# Designing a minibinder against a Paenibacillus response regulator

The target is a putative DNA-binding response regulator from Paenibacillus sp. 598K.

Target sequence: MVEGEERAPERPDRVEAIRQATGETELMGQLAELVRETVEQVLAGTMTAAGQIGQIRHYIDQRYDQPIRLEEVAERFYLHPVYLSMVFKESVGETFQDYLKRLRMERAKELLATTRYRIDRIAALVGYDNAKYFYKVFKKETDFTPADFRRRQTDEPAGGARKEH

Starting binder sequence: MKKLTKEQRERVHFNYAVIKLAFKSGKLKEIPKLRKFPKGPDPKSEEVIFDILVNNPELSALEALFKVIKKLSQ

The predicted pose of the binder on its target:
Amino acid sequence: MVEGEERAPERPDRVEAIRQATGETELMGQLAELVRETVEQVLAGTMTAAGQIGQIRHYIDQRYDQPIRLEEVAERFYLHPVYLSMVFKESVGETFQDYLKRLRMERAKELLATTRYRIDRIAALVGYDNAKYFYKVFKKETDFTPADFRRRQTDEPAGGARKEH
Amino acid sequence: MKKLTKEQRERVHFNYAVIKLAFKSGKLKEIPKLRKFPKGPDPKSEEVIFDILVNNPELSALEALFKVIKKLSQ
Repeated sequence: MVEGEERAPERPDRVEAIRQATGETELMGQLAELVRETVEQVLAGTMTAAGQIGQIRHYIDQRYDQPIRLEEVAERFYLHPVYLSMVFKESVGETFQDYLKRLRMERAKELLATTRYRIDRIAALVGYDNAKYFYKVFKKETDFTPADFRRRQTDEPAGGARKEH
Repeated sequence: MKKLTKEQRERVHFNYAVIKLAFKSGKLKEIPKLRKFPKGPDPKSEEVIFDILVNNPELSALEALFKVIKKLSQ
């Protein structure tokens, strides 16, 4: 003990240390109650990785035709992007970007087979704003140009009387 | 993420969700010492939170939140 010293102003470190310890104890108690409540919400909301992947896939399935970034999805589901990228690949079996590309290509095939839309319109409808890039991606993924793919879907059987050009 | 085990990654994810919800709820502002914190996390705070959790994967949600608050209060 420092005796006889009027060091209240020259001893601010001791007073500050006591004050800080008291304040930290009170803060910890207030945080503990908040954390308990928040933990209950996380557990009730099924915020495990397995419980969220189905919801995340559904979110993507509804928005594949628009610009969609992994960071935006991560924020919506309370995940860090690095964690989402890893868990998505582990759970779904392909990267987020490959999954999105596959959805867009499957929709493009459907539109090519069931409509007479021009190729550039189909590209826009499935989320590509550059038709030349869409053409390149489609050919790489299917081994056919969009036009060739459409033609093969509408060709008559060989026994038909009609020829396609 | 550094080379964390699966269990460590799950703990990091759980704590991240708890901490983000604690910030998003706005209830941290009801604590007088924390009134200056924004209602939701901002990009800078999110990276601080993630760094703390990844580098301290064994912390409880309470310990992690307390460490985050002390860091962000500097």

All structures and binding effects here are computed by a model rather than measured.

## H13Q/K24Y/F66E/I69V

Problem. Binder H13 hydrogen-bonds to target Q52 and the M47 backbone and touches L79 and Y83. Binder K24 rests on target Y78, F66 on target E24, L27, M28 and L31, and I69 on target L31. My budget covers only predicted improvements. Does H13Q/K24Y/F66E/I69V qualify?

Solution. It doesn't; predicted binding is about flat, so the starting design stays. Q13 hydrogen-bonds to the target backbone at Y78 and H80, and Y24 to target E75. E66 keeps only target M28, while V69 grazes target L31. Polar gains may offset lost hydrophobic packing.

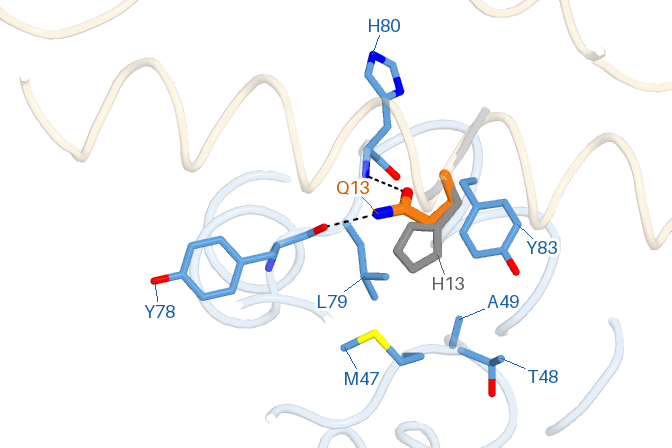
H13Q near target M47, Y78 and H80, with the old side chain gray, the new one orange and target residues blue. Each close-up shows one of several predicted models, with close polar atoms joined by dashes; a bond that most other predictions lack is treated as absent in the text.

## G40K

Problem. Binder G40 sits in a loop without steady target contact. Going by predicted binding, would I regret ordering G40K?

Solution. No, predicted binding improves, and G40K is carried forward. K40 makes no steady contact either, though binder A17 now meets target V42. The contacts do not clearly explain the gain.

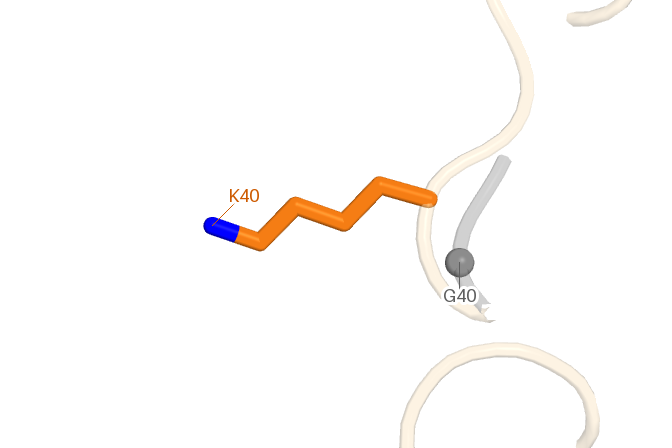
G40K, with no target residue close enough to draw.

## L4F/L21E/K27A/E46D

Problem. Binder L4 has no steady contact, while L21 lies against target T38, Q41 and Y78. Binder K27 meets target L34 and Q41 and salt-bridges E37, and binder E46 sits near the like-charged target E75. With L4F/L21E/K27A/E46D, would predicted binding strengthen?

Solution. No, it is predicted to weaken greatly, and the mutations are dropped. The binder cannot be placed reliably. Putting a charge at the packed position 21 and removing a salt bridge are plausible causes, neither tested alone.

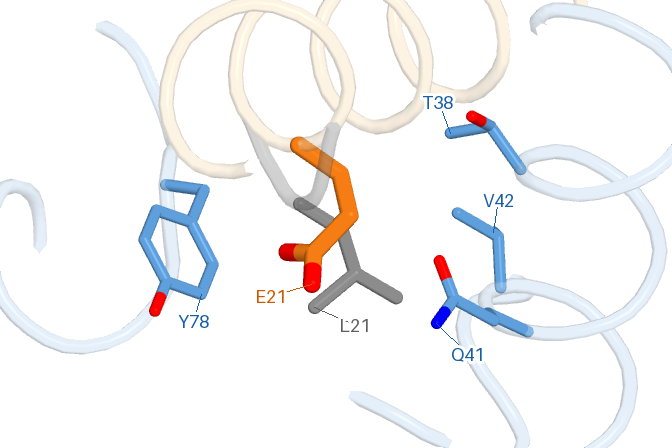
L21E with target T38, Q41, V42 and Y78.

## F50L

Problem. Binder F50, in helix 2, leans on target H80. I can pay only for better predicted binding. Does F50L qualify?

Solution. It doesn't; computed binding goes down, and F50 stays. L50 still touches target H80, but binder R9 loses target M86, and binder K20 its salt bridge to target E75. A flat ring may brace against histidine better than leucine does.

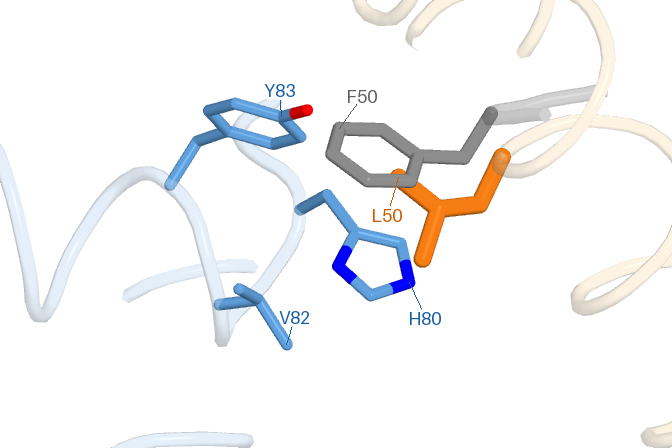
F50L with target H80, V82 and Y83.

## H13N/K27R

Problem. In the best design so far, H13 of helix 1 hydrogen-bonds to the target backbone at M47 and A49 and touches T48, A49 and L79. The binder's loop residue K27 engages target L34, E37 and Q41. Is H13N/K27R an order I'd regret?

Solution. No, it improves modelled binding, and both mutations are kept. N13 rests only on target Y83, while R27 retains target L34 and the E37 salt bridge. Binder M1 gains target V82, and binder I31 gains target L31. The smaller asparagine may let the surfaces settle together, although this design cannot divide the credit.

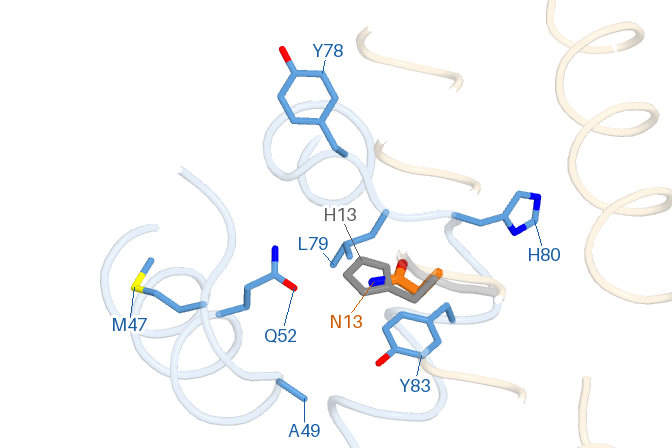
H13N with target M47, A49, L79 and Y83.

## A17K/L34F

Problem. Binder A17, in helix 1, touches target V42, and the binder's loop residue L34 touches target L27. If the binder carried A17K/L34F, would modelled binding get stronger?

Solution. No, it is expected to weaken, and the pair is set aside. K17 adds target Y78 and a hydrogen bond to Q52, and F34 adds target L31. However, binder F66 loses target E24 and L27, and binder K70 its salt bridge to target E24. The bulkier F34 may displace helix 3, though neither mutation is isolated.

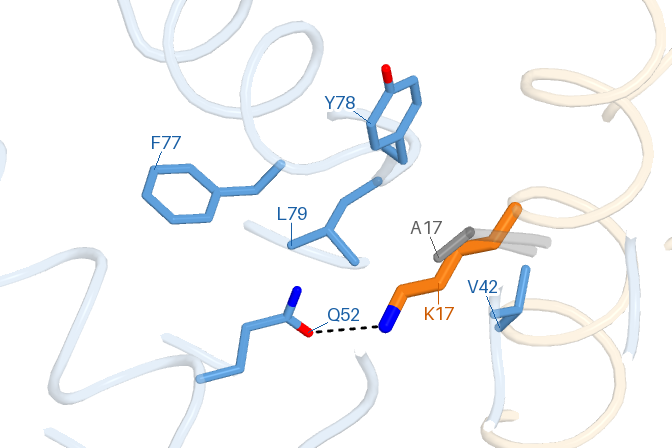
A17K with target V42, Q52 and Y78.

## Y16H/R27Y

Problem. Binder Y16, in helix 1, lies across target Y78, L79 and H80. Binder R27 touches target L34 and pairs with E37. On a budget reserved for predicted gains, does Y16H/R27Y make the cut?

Solution. It doesn't; predicted binding falls sharply, and neither mutation is kept. No dependable arrangement of the complex emerges. A smaller ring at 16 and the loss of charge at 27 could each contribute.

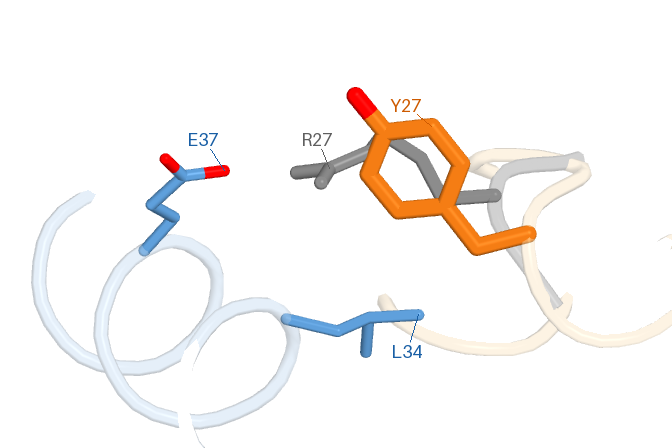
R27Y, laid onto the earlier design's pose, with target L34 and E37.

## A17K/V18T/K20R/E46Q

Problem. Along binder helix 1, A17 touches target V42, V18 touches target T38, V39 and V42, and K20 salt-bridges target E75. Binder E46, in helix 2, sits near that same acid. Would I regret ordering A17K/V18T/K20R/E46Q?

Solution. No, computed binding improves, making this the best design so far. K17 keeps target V42 and hydrogen-bonds to Q52 and the M47 backbone. T18 touches only target T38, R20 pairs with target E75 and rests on Y78, and binder K40 reaches target E75. Q46 removes a like-charge pairing. Better charge matching and new hydrogen bonds probably outweigh some lost packing, but the credit belongs to the set.

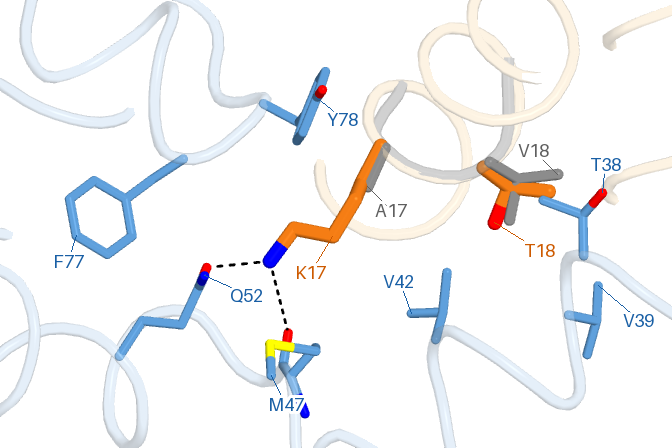
A17K and V18T with target T38, V42, M47 and Q52.

## F14W/R20L

Problem. Binder F14 covers target V39, V42 and L43, while binder R20 engages target E75 and Y78. Would F14W/R20L strengthen predicted binding?

Solution. No, it is predicted to weaken markedly, so both are discarded. W14 covers the same patch, and L20 keeps target Y78 but cannot form the salt bridge. That loss is a likely cause, though tryptophan may also be too bulky.

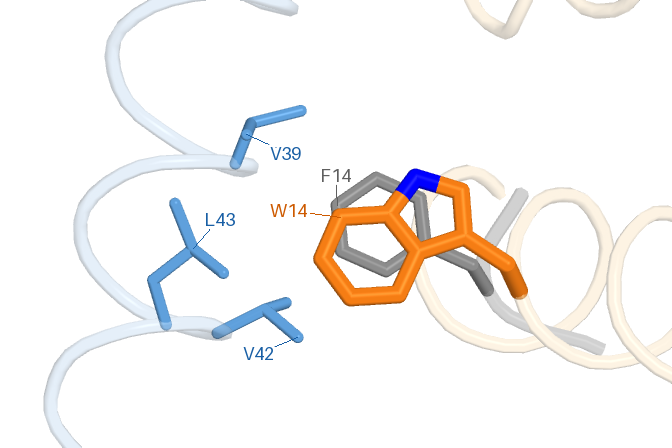
F14W with target V39, V42 and L43.

## N13H

Problem. Binder N13 rests on target Y83, and N13H restores the starting residue. If I fund only predicted improvements, does it qualify?

Solution. It doesn't; modelled binding drops steeply, and N13 stays. H13 touches target L79 as well as Y83, so the contacts do not explain the drop. Histidine may crowd the space now shared with binder K17. This single mutation shows that the predictions prefer asparagine in this background.

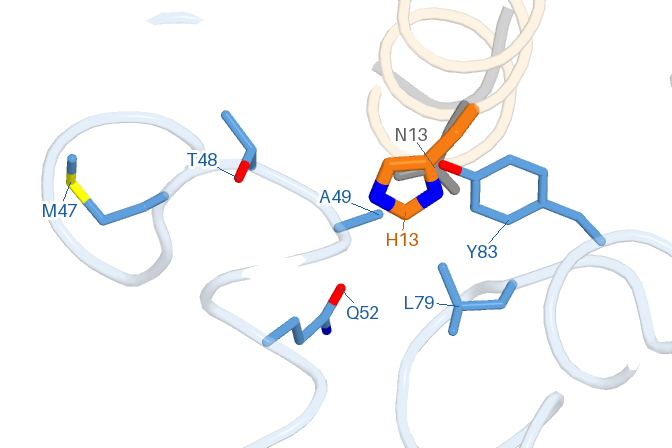
N13H with target M47, Q52, L79 and Y83.

## A22S/A61I

Problem. Binder A22, in helix 1, sits against target L34, and binder A61, in helix 3, just brushes target V35 and V39. Is A22S/A61I something I'd regret ordering?

Solution. Probably; predicted binding gets much worse, and both alanines remain. The model finds no trustworthy placement. Serine may be too polar beside leucine, or isoleucine too large for its space.

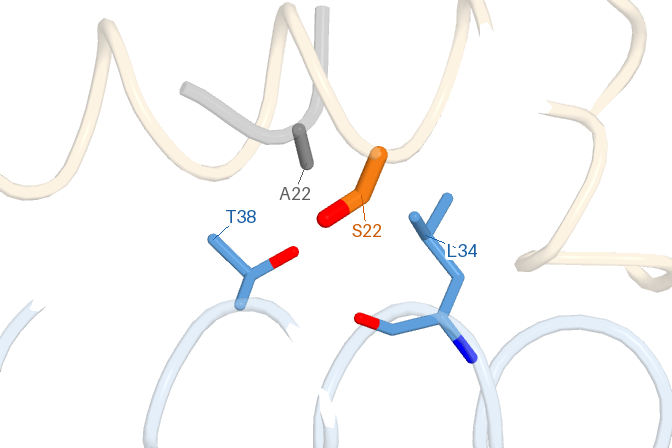
A22S, laid onto the earlier design's pose, with target L34 and T38.

## R20W/L62I

Problem. Binder R20 pairs with target E75 and touches Y78. Binder L62, in helix 3, nestles among target M28, L31, A32 and V35. With R20W/L62I, would computed binding get stronger?

Solution. No, it is computed to be far weaker, and the pair is rejected. W20 touches the same residues without the salt bridge, and I62 loses target L31. Binder K40 also leaves target E75. Lost charge pairing again seems costly, though isoleucine's different branching may contribute.

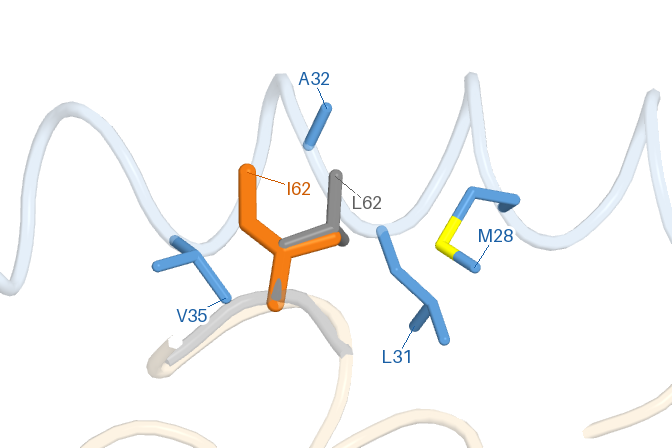
L62I with target M28, L31, A32 and V35.

## K24E/R27A

Problem. Binder K24 rests on target Y78, and binder R27 meets target L34 and E37. Only predicted gains fit my budget. Does K24E/R27A qualify?

Solution. It doesn't; expected binding goes far down, so K24 and R27 stay. E24 keeps target Y78 but brings negative charge near E75, while A27 keeps target L34 without the E37 salt bridge. Both changes plausibly suit this acidic stretch poorly.

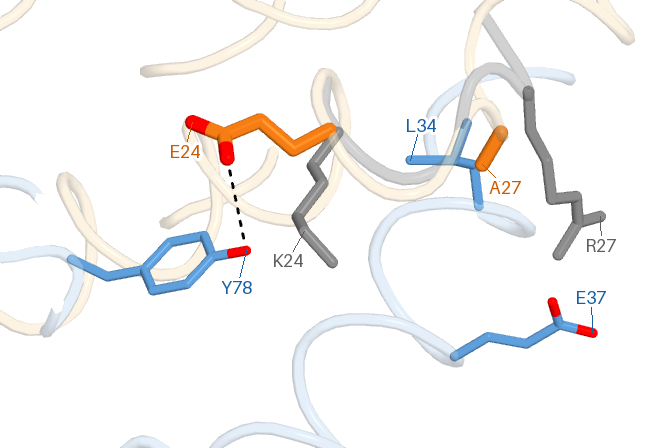
K24E and R27A with target L34, E37 and Y78.

## L62H

Problem. Binder L62 occupies the hydrophobic patch of target M28, L31, A32 and V35. Would I be sorry to order L62H?

Solution. Probably; modelled binding is much worse, and L62 is retained. H62 touches only target A32 and the binder shifts, with helix 1 losing contacts to target L34, V42 and L43. A polar ring apparently cannot replace leucine in this greasy site.

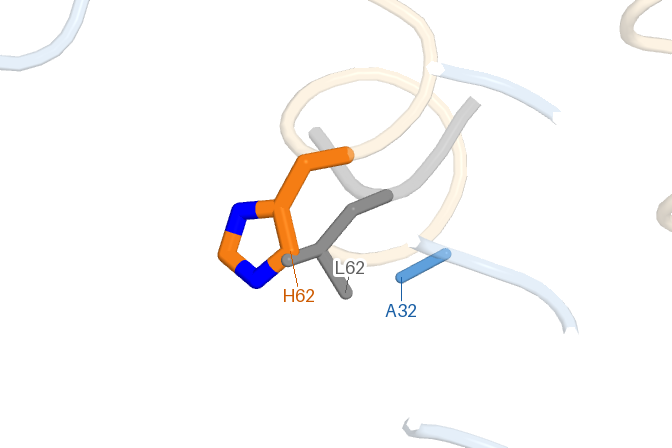
L62H with target A32, the old binder laid onto the new pose.

## R9Y

Problem. Binder R9, in helix 1, lies on target M86 and salt-bridges E90. If the binder carried R9Y, would predicted binding strengthen?

Solution. No, it is expected to weaken greatly, so R9 stays. Y9 touches target Y83 and M86, but the salt bridge is gone and the binder moves. Binder M1 loses those same two residues, and binder K17 its bond to target Q52. Tyrosine may both remove a charge anchor and displace M1.

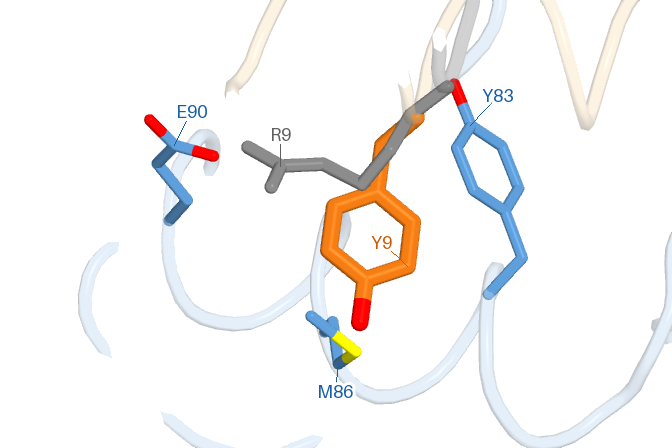
R9Y with target Y83, M86 and E90.

## T18Y/F50Q

Problem. Binder T18 touches target T38, and binder F50 now covers target H80 and V82. With money only for predicted improvements, should I include T18Y/F50Q?

Solution. No; computed binding falls a long way, and neither mutation is adopted. The complex is too uncertain to read contacts from. Tyrosine may overfill a site that accepts valine and threonine, while glutamine gives up the ring at 50.

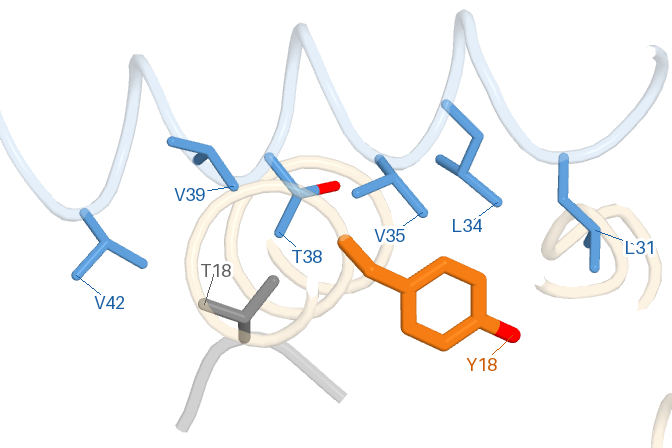
T18Y, laid onto the earlier design's pose, with target V35, T38, V39 and V42.

## What this target wants from a binder

The best design overall carries H13N/A17K/V18T/K20R/K27R/G40K/E46Q and is predicted to bind far better than the start, with a confidently modelled interface.

Final binder sequence: MKKLTKEQRERVNFNYKTIRLAFKSGRLKEIPKLRKFPKKPDPKSQEVIFDILVNNPELSALEALFKVIKKLSQ

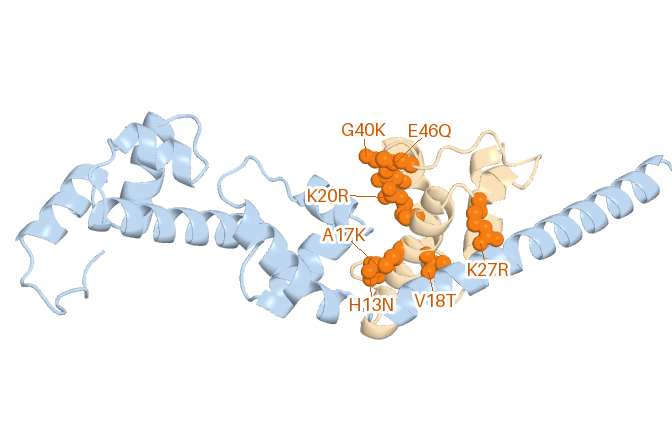
The final complex, with the target pale blue, the binder pale orange and side chains that differ from the start as orange spheres.

The predictions favor hydrophobic side chains along the target helix from L27 to L43, supplied by binder F14, L62, L65, F66 and I69. Leucine at 62 has the clearest support, whereas 66 and 69 change without net cost in one combination. Around target H80, they favor the aromatic binder residues F50 and, less certainly, Y16, with the compact N13 nearby and K17 reaching target Q52.

They also favor positive charge facing the target's acids: binder R9 at target E90, binder R20 and K40 at target E75, and binder R27 at target E37, with a neutral residue at binder position 46. They disfavor breaking these salt bridges, adding acid near target E75, and putting polar groups or extra bulk into snug hydrophobic sites, although several of these lessons rest on combined mutations.